The target is a type I restriction modification DNA specificity domain-containing protein from Metamycoplasmataceae.

Target sequence: MKKLMNYAIYSNEKLSIDGLDVFYVGVENILPNKKGIKPSSFVPKTGKYTKFEKYDILLGNIGPYLKKIWLADKTGLASPDVLVIKPLESRFGKYIYAHLLNDVFFKYAMLGVKGSILPRCDKNHIMNYSIPDVKNKEKIGDFIYFINKKIEINNKINDNLFV

Starting nanobody, numbered sequentially: EVQLVESGGGLVQPGGSLRLSCVGSGRIDKSYSVGWYRQAPGQEPEFLARISTSGKLNYADSVKGRFTISRDLAKSTVYLQMDYLKPEDTAVYYCNAINWPTLKEAWGQGTQVTVSS

Computed backbone of the complex, before any changes:
Amino acid sequence: MKKLMNYAIYSNEKLSIDGLDVFYVGVENILPNKKGIKPSSFVPKTGKYTKFEKYDILLGNIGPYLKKIWLADKTGLASPDVLVIKPLESRFGKYIYAHLLNDVFFKYAMLGVKGSILPRCDKNHIMNYSIPDVKNKEKIGDFIYFINKKIEINNKINDNLFV
Amino acid sequence: EVQLVESGGGLVQPGGSLRLSCVGSGRIDKSYSVGWYRQAPGQEPEFLARISTSGKLNYADSVKGRFTISRDLAKSTVYLQMDYLKPEDTAVYYCNAINWPTLKEAWGQGTQVTVSS
């Protein structure tokens, strides 16, 4: 059992958007209840935004109870209201993500929030979250990610079948 | 990994023109977005113009109509044509390249432009 900080850091690398064609993720694009992201038609014209890469974990900074989380499948820029958790080794990104998908994590994150109306994540508190230190992290992460993707697809099918 | 070198700066009278060049040491192809910035002493860098990976052109309002960005992919060169120059255009001019999809950024060392009689 090791703390999240032993597996990941926050990405703080920023890029000025200045006329770029770029994939952008705002907190509103991360769906609640662990449902991934939705397409965005909006890209800011100016400002500096956090870079993220494939296997980075994007977490909504406001309202951990909303469970806004996404494992990045490509490179892009994120809103300041999105926490970018960068695995120290990208091959463990799915493993880390699998543990952060657990409701136990979001309950833990709520214990550290700041503010009463729009509670914000405490970045240091999140990095103190404990996850198992097992030998086959990459294979376990790949397997759990595959299972969660099958569940997500089946839930979309079932939602479309029931009125 | 791409290194950029600006050239074409110098002293010019008000109302004159200059053409800046930005040359990459590696290939600057359509996977790069290239832009121009300037910085006068004691000021923050100002965005001027960018050609995106899709070829879309973007200009800051301060230079629209006077400055034109273009590129020559065969020569790995991006140009900034600056017309009807004013004393307030005096600055060090930098080119910037951003790779898609890595978003890795490269800057040149800059070229001085001085508009003075």
């Amino acid at each position: 059992m090791k703390k999240l900080m032993n597996y990941a850091i926050y990405s703080n690398e920023k890029l000025s958007i200045d006329g770029l064609d770029v994939f952008y993720v705002g907190v509103e694009n991360i769906l609640p209840n662990k449902k991934g992201i939705k397409p965005s038609s909006f890209v800011p014209k100016t400002g500096k935004y956090t870079k993220f890469e494939k296997y980075d974990i994007l977490l909504g900074n406001i309202g951990p109870y909303l469970k806004k989380i996404w494992l990045a499948d490509k490179t892009g820029l994120a809103s300041p209201d999105v926490l970018v958790i960068k695995p120290l080794e990208s091959r463990f990104g799915k493993y880390i993500y699998a543990h952060l998908l657990n409701d136990v994590f979001f309950k833990y994150a709520m214990l550290g929030v700041k503010g009463s109306i729009l509670p914000r994540c405490d970045k240091n508190h999140i990095m103190n979250y404990s996850i198992p230190d097992v030998k086959n992290k990459e294979k376990i992460g790949d397997f759990i990610y595959f299972i969660n993707k099958k569940i997500e697809i089946n839930n979309k099918i079932n939602d479309n079948l029931f009125v | 990994e791409v290194q950029l070198v600006e050239s074409g700066g110098g002293l010019v009278q008000p109302g004159g023109s200059l053409r800046l060049s930005c040359v990459g040491s590696g290939r600057i192809d359509k996977s790069y977005s290239v832009g121009w910035y300037r910085q006068a002493p004691g000021q923050e860098p100002e965005f001027l113009a960018r050609i995106s990976t899709s070829g879309k052109l973007n200009y800051a309002d301060s230079v629209k109509g006077r400055f034109t960005i273009s590129r020559d992919l065969a020569k790995s060169t991006v140009y900034l044509q600056m017309d009807y120059l004013k004393p307030e255009d005096t600055a060090v001019y930098y080119c910037n390249a951003i790779n898609w999809p890595t978003l890795k950024e490269a800057w040149g060392q800059g070229t001085q432009v001085t508009v003075s009689s």

All structures and outcomes here are computed predictions, and none rests on a measured affinity.

The first mutant carries Arg50Tyr in the binder's CDR2, where arginine hydrogen-bonds to the backbone of target Asp18 and lies against Gly19 and Leu20. The mutation is predicted to destabilize the complex severely, leaving no reliable pose. A rigid ring probably cannot reproduce arginine's fit along this target loop, and the starting design remains the reference.

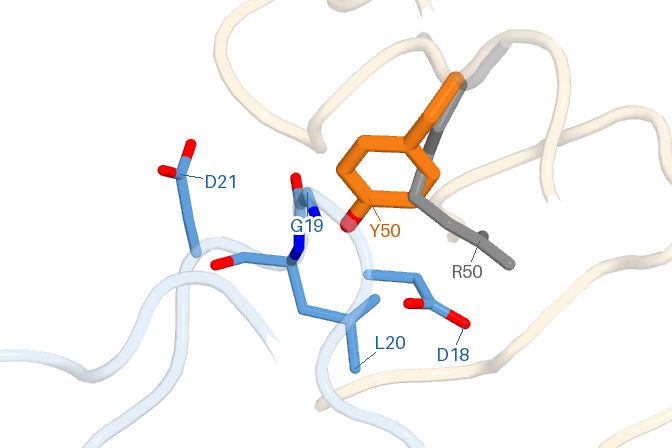
Arg50Tyr on the reference pose beside target Asp18 to Asp21, with the old side chain gray, the new orange and target residues blue. Each close-up shows one of several predicted models, with close polar atoms joined by dashes; a bond that most other predictions lack is treated as absent in the text.

Arg50Tyr is next combined with Ser54Thr and Leu103Phe. Binder Ser54 hydrogen-bonds to target Asp21, while Leu103 in CDR3 nestles among target Leu15, Val22, Lys51 and Thr75 to Leu77. This mutant comes out far behind in the prediction and cannot be placed confidently. Tyr50 alone suffices for that, so its companions cannot be judged.

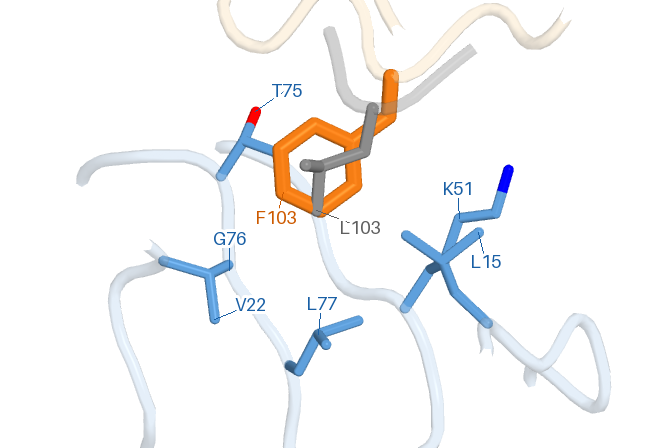
Leu103Phe on the reference pose, among target Leu15, Val22, Lys51 and Thr75.

Arg50Asn, Asn58Thr and Leu103Ile alter the same arginine and leucine, plus a CDR2 asparagine that hydrogen-bonds to the backbone of target Gly19. A large destabilization is predicted, with no dependable structure. Asn50 may be too short to replace arginine, though no mutation is isolated.

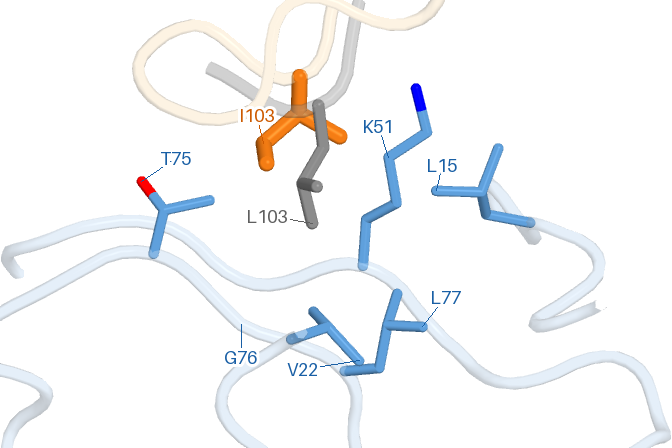
Leu103Ile on the reference pose, among target Leu15, Val22, Lys51 and Thr75.

Arg50Val changes only the arginine lying along target Asp18 to Leu20. The prediction puts it far behind, without a settled pose. Valine has neither the reach nor a side-chain hydrogen-bond donor, which plausibly explains the loss.

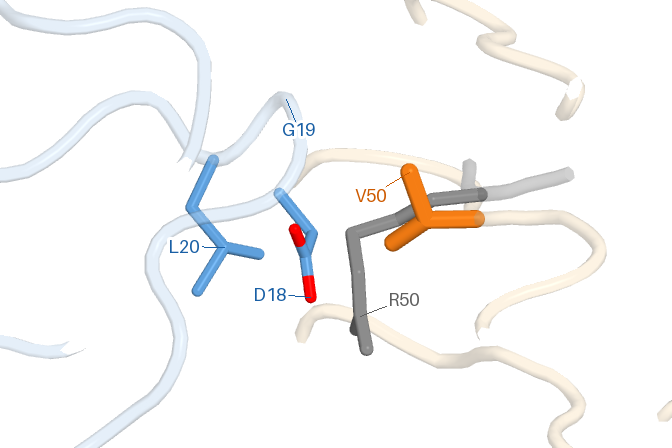
Arg50Val beside target Asp18, Gly19 and Leu20.

Asn58Thr returns with Thr102Arg and Lys104Arg in CDR3. Binder Asn58 bonds to target Gly19, whereas Thr102 and Lys104 only graze target Thr75 and Lys51, respectively. Together the mutations are predicted to stabilize the complex, and this mutant becomes the reference. Thr58 touches Gly19 without the hydrogen bond, Arg102 bonds through its backbone to target Lys51, and Arg104 stays peripheral. Binder Lys56 gains a salt bridge to target Asp21, while Trp100 leaves target Val22. The new polar contacts may outweigh the losses.

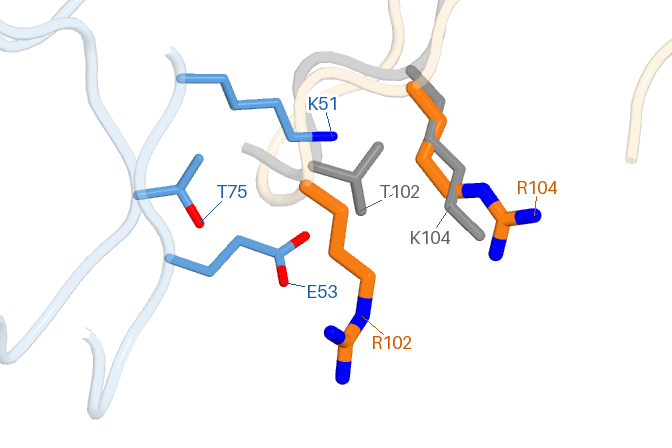
Thr102Arg and Lys104Arg near target Lys51, Glu53 and Thr75.

Arg50Lys, Ser52Glu and Ile98Gln replace the binder's loop-contacting arginine, a serine bonded to target Asp21 and an isoleucine resting on target Leu20. The mutant falls far behind in the prediction, with its placement uncertain. Keeping a positive charge at position 50 is not enough in this combination, where Glu52 may also repel Asp21 and Gln98 weaken a hydrophobic contact.

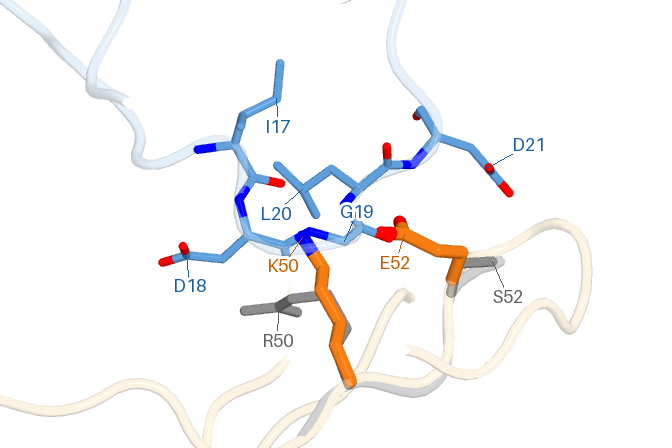
Arg50Lys and Ser52Glu on the reference pose, along target Ile17 to Asp21.

Ser54Asn, Thr58Asp and Leu103Asn change the binder residues meeting target Asp21, Gly19 and the Leu15/Val22 patch, respectively. They are predicted to destabilize the complex greatly. No credible pose emerges even with Arg50 intact. Likely contributors are a polar amide in a hydrophobic patch and an added negative charge near the target's acidic loop.

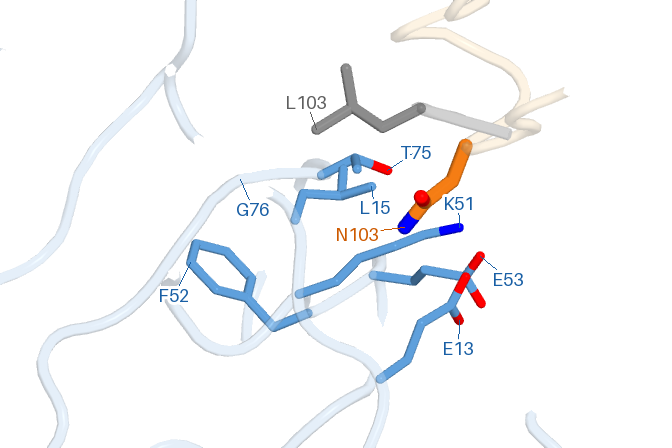
Leu103Asn on the reference pose, near target Leu15, Lys51, Glu53 and Thr75.

Asn99Lys changes a CDR3 residue with no persistent target contact. It comes out ahead in the prediction and joins the reference. Lys99 makes no lasting contact either, but binder Trp100 now rests on target Leu20 and Val22, and Arg102 forms a salt bridge with target Glu53. Binder Ser54 loses its backbone bond to target Asp21. The benefit appears indirect, perhaps through how CDR3 sits.

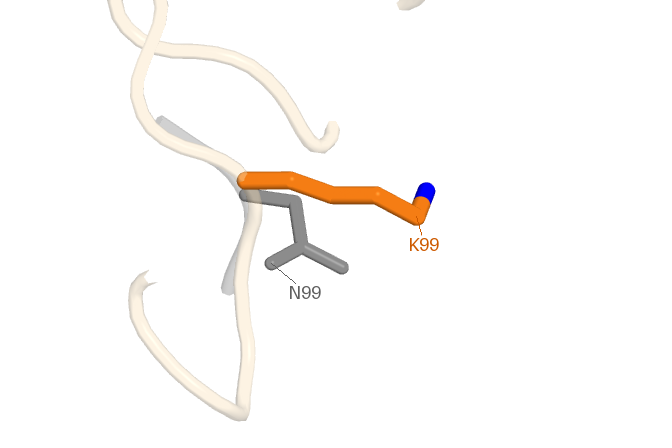
Asn99Lys, with no target residue close enough to draw.

Arg50Glu, Pro101Val and Arg102His affect both CDR2 and CDR3. Arg50 holds the target's Asp18 loop, the Pro101 backbone bonds to target Thr75, and Arg102 engages target Lys51 and Glu53. Predicted stability drops sharply, and no pose is trustworthy. Reversing the charge beside the acidic loop could be enough, although losing the Glu53 salt bridge may add to it.

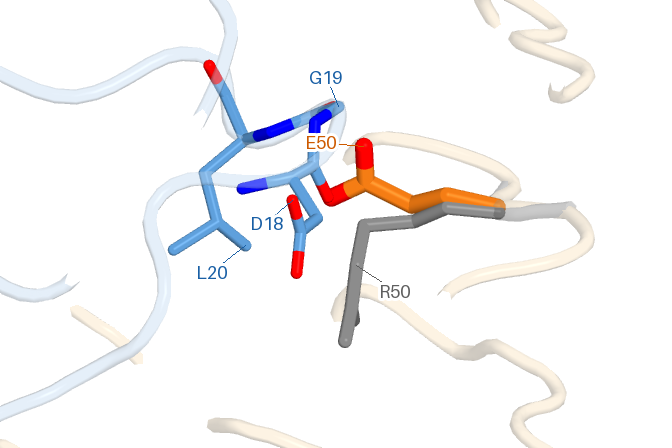
Arg50Glu on the reference pose, beside target Asp18, Gly19 and Leu20.

Val34Leu enlarges a CDR1 residue that has no steady hold on the target. The prediction is essentially level, so the reference keeps valine. Leu34 also stays out of contact, and new packing between binder Ile98 and target Leu15 brings no evident advantage.

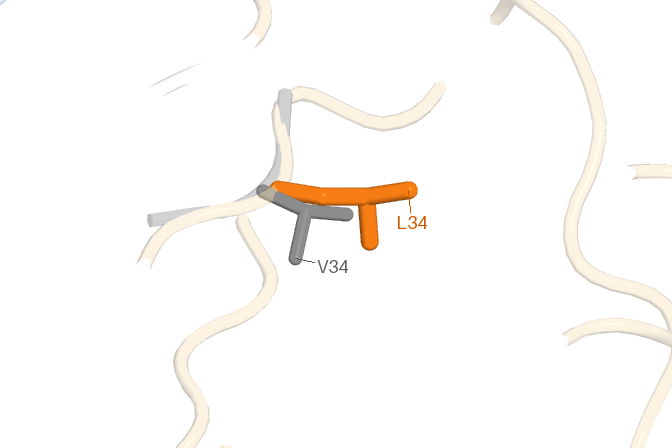
Val34Leu, with no target residue within drawing range.

Thr58Tyr, Arg104Glu and Glu105Lys replace binder residues that respectively touch target Gly19, brush Lys51 and lean on Leu15. This mutant comes out behind in the prediction. Tyr58 and Lys105 keep their partners, while Glu104 loses a marginal contact. These small differences do not clearly explain the result.

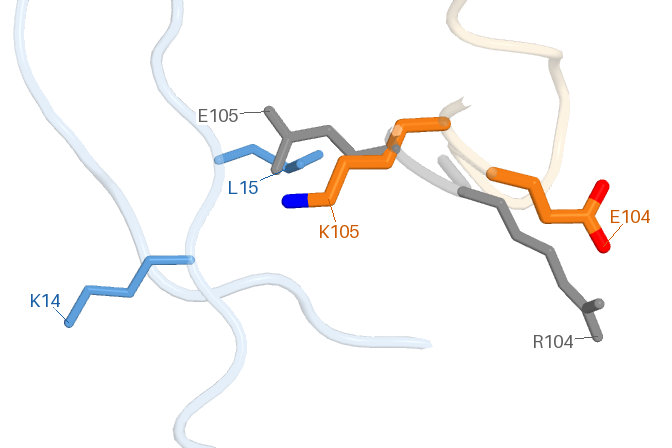
Arg104Glu and Glu105Lys near target Lys14 and Leu15.

Arg50Met puts a long, uncharged side chain in place of the arginine bonded to the backbone of target Asp18. It is predicted to destabilize the complex heavily. The binder adopts a different pose, with Met50 against target Met110 and Leu111. Length and flexibility apparently cannot preserve the original arrangement without arginine's guanidinium group.

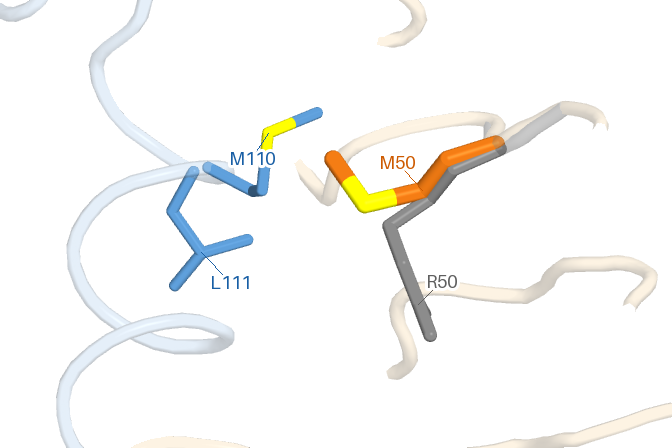
Arg50Met by target Met110 and Leu111, with the reference binder laid onto the mutant's pose.

Trp100Arg, Arg102Thr and Glu105Thr all lie in CDR3. Trp100 covers target Leu20 and Val22, Arg102 pairs with target Glu53, and Glu105 contacts target Leu15. The prediction places the mutant behind the reference. Arg100 only skims target Asp21, Thr105 scarcely reaches Leu15, and Thr102 keeps the backbone bond to target Lys51 but has no salt bridge. These losses seem to outweigh the contacts regained by binder Ser54 and Leu103 with target Asp21 and Leu77.

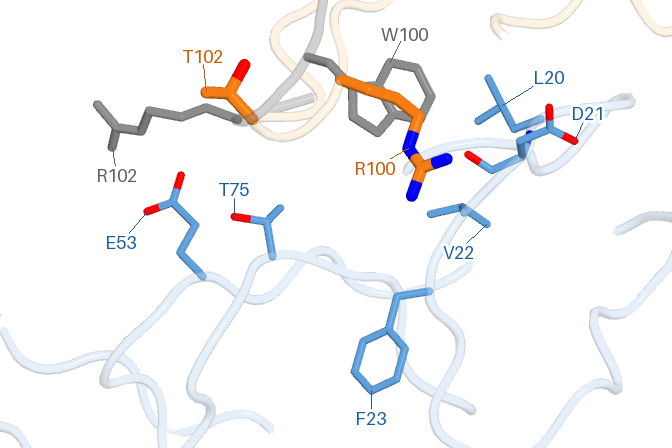
Trp100Arg and Arg102Thr near target Leu20, Asp21, Val22 and Glu53.

Gly55Asp adds an acid at a CDR2 position with no regular target contact. Predicted stability is about unchanged, and the mutation is not kept. Asp55 finds no partner, which may be why its charge is tolerated.

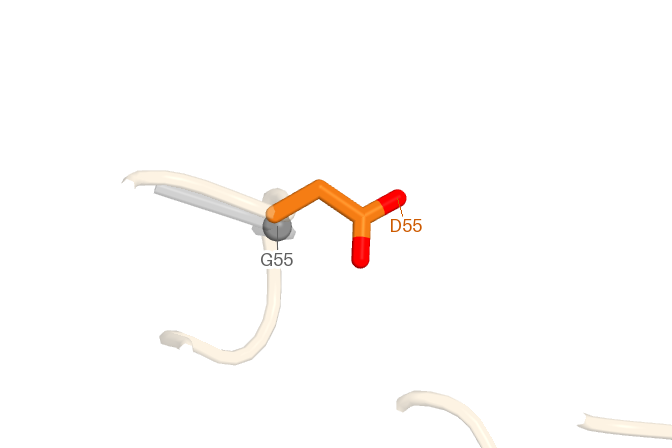
Gly55Asp, with no target residue near enough to show.

Lys30Arg, Ser54Thr and Trp100Tyr change a noncontacting CDR1 lysine, the serine bonded to target Asp21 and the tryptophan over target Leu20 and Val22. The set is predicted to stabilize the complex and is carried into the reference. Tyr100 lies against Asp21 and hydrogen-bonds to its backbone, Thr54 hardly touches it, and Arg30 makes no steady contact. Binder Leu103 trades packing against target Lys51 for a backbone bond. The tyrosine's new bond is a plausible source of the gain, but it is not tested alone.

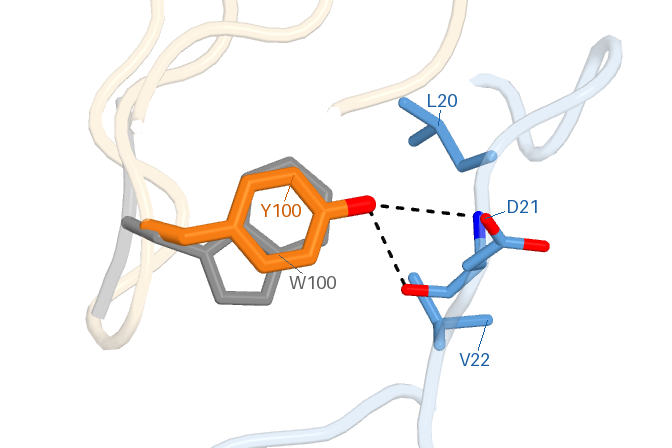
Trp100Tyr beside target Leu20, Asp21 and Val22.

Ser52Asn, Arg102Ser and Glu105Phe replace a serine now only brushing target Asp21, the arginine at target Lys51 and Glu53, and the glutamate on target Leu15. The mutant lands far behind in the prediction, with no convincing pose. Loss of the salt bridge and crowding by the larger side chains are both possible causes.

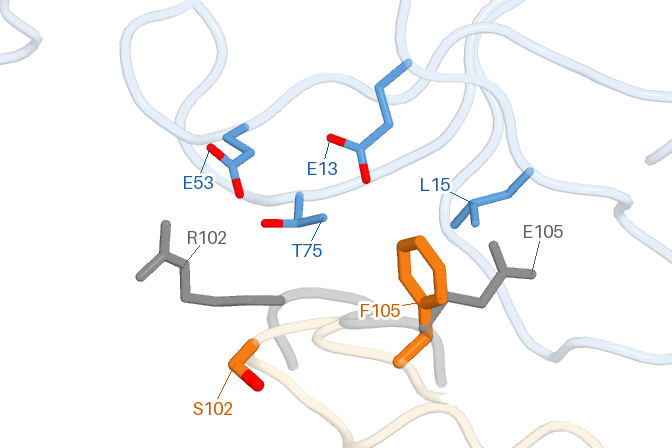
Arg102Ser and Glu105Phe on the reference pose, near target Glu13, Leu15, Glu53 and Thr75.

Ile28Leu and Thr58Asn accompany Arg102Ser in another mutant. Ile28 in CDR1 has no stable contact, Thr58 rests on target Gly19, and Arg102 meets target Lys51 and Glu53. The combination is predicted to destabilize the complex. Asn58 restores its bond to the Gly19 backbone, but Ser102 only grazes target Lys51 and Thr75, and binder Leu103 exchanges its backbone bond to Lys51 for packing. The weakened CDR3 contacts probably cost more than Asn58 returns.

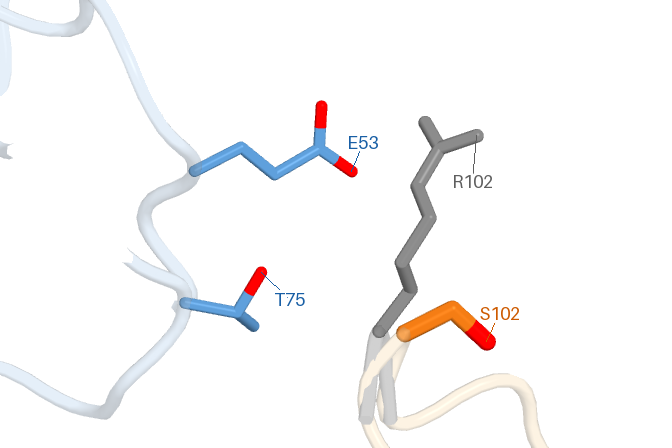
Arg102Ser near target Glu53 and Thr75.

The best design carries Lys30Arg, Ser54Thr, Asn58Thr, Asn99Lys, Trp100Tyr, Thr102Arg and Lys104Arg. It comes out far ahead of the start in the prediction, with a confidently modelled interface.

Final sequence: EVQLVESGGGLVQPGGSLRLSCVGSGRIDRSYSVGWYRQAPGQEPEFLARISTTGKLTYADSVKGRFTISRDLAKSTVYLQMDYLKPEDTAVYYCNAIKYPRLREAWGQGTQVTVSS

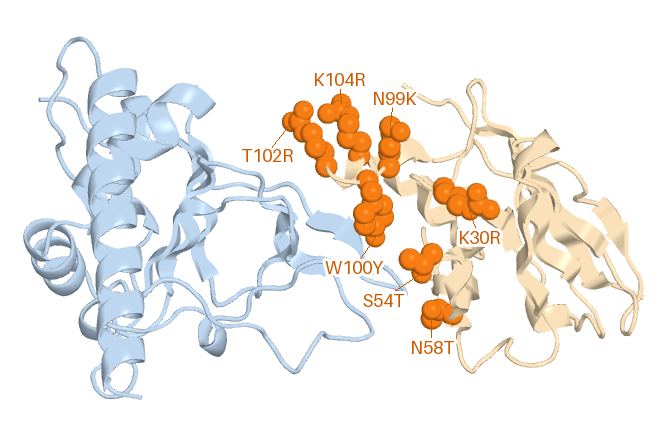
The whole final complex, with the target pale blue, the binder pale orange and side chains that differ from the start as orange spheres.

The predictions favor a binder that holds two parts of this target. At the target's Asp18 to Asp21 loop, they favor arginine at binder position 50: every mutant lacking it falls far behind, including the single changes to tyrosine, valine and methionine. Framework Tyr37 and Phe47 meet target Asp18, and binder Lys56 pairs with Asp21, though none of these is varied. Binder Thr58 and hydrophobic Ile98 cover target Gly19 and Leu20. An aromatic residue appears to suit position 100, with tyrosine in the best combination.

At the neighboring target surface, the predictions favor binder Leu103 against target Leu15, Val22, Thr75 and Gly76, a long, positive Arg102 reaching target Glu53, and CDR3 backbone bonds to target Lys51. Binder Glu105 adds packing against Leu15, and Lys99 helps without a direct contact. They disfavor combinations that shorten residue 102, make residue 103 polar or put acids at binder positions 50, 52 or 58, facing the acidic loop. Those cautions come from mutants with several mutations, so they are less certain than the case for keeping Arg50.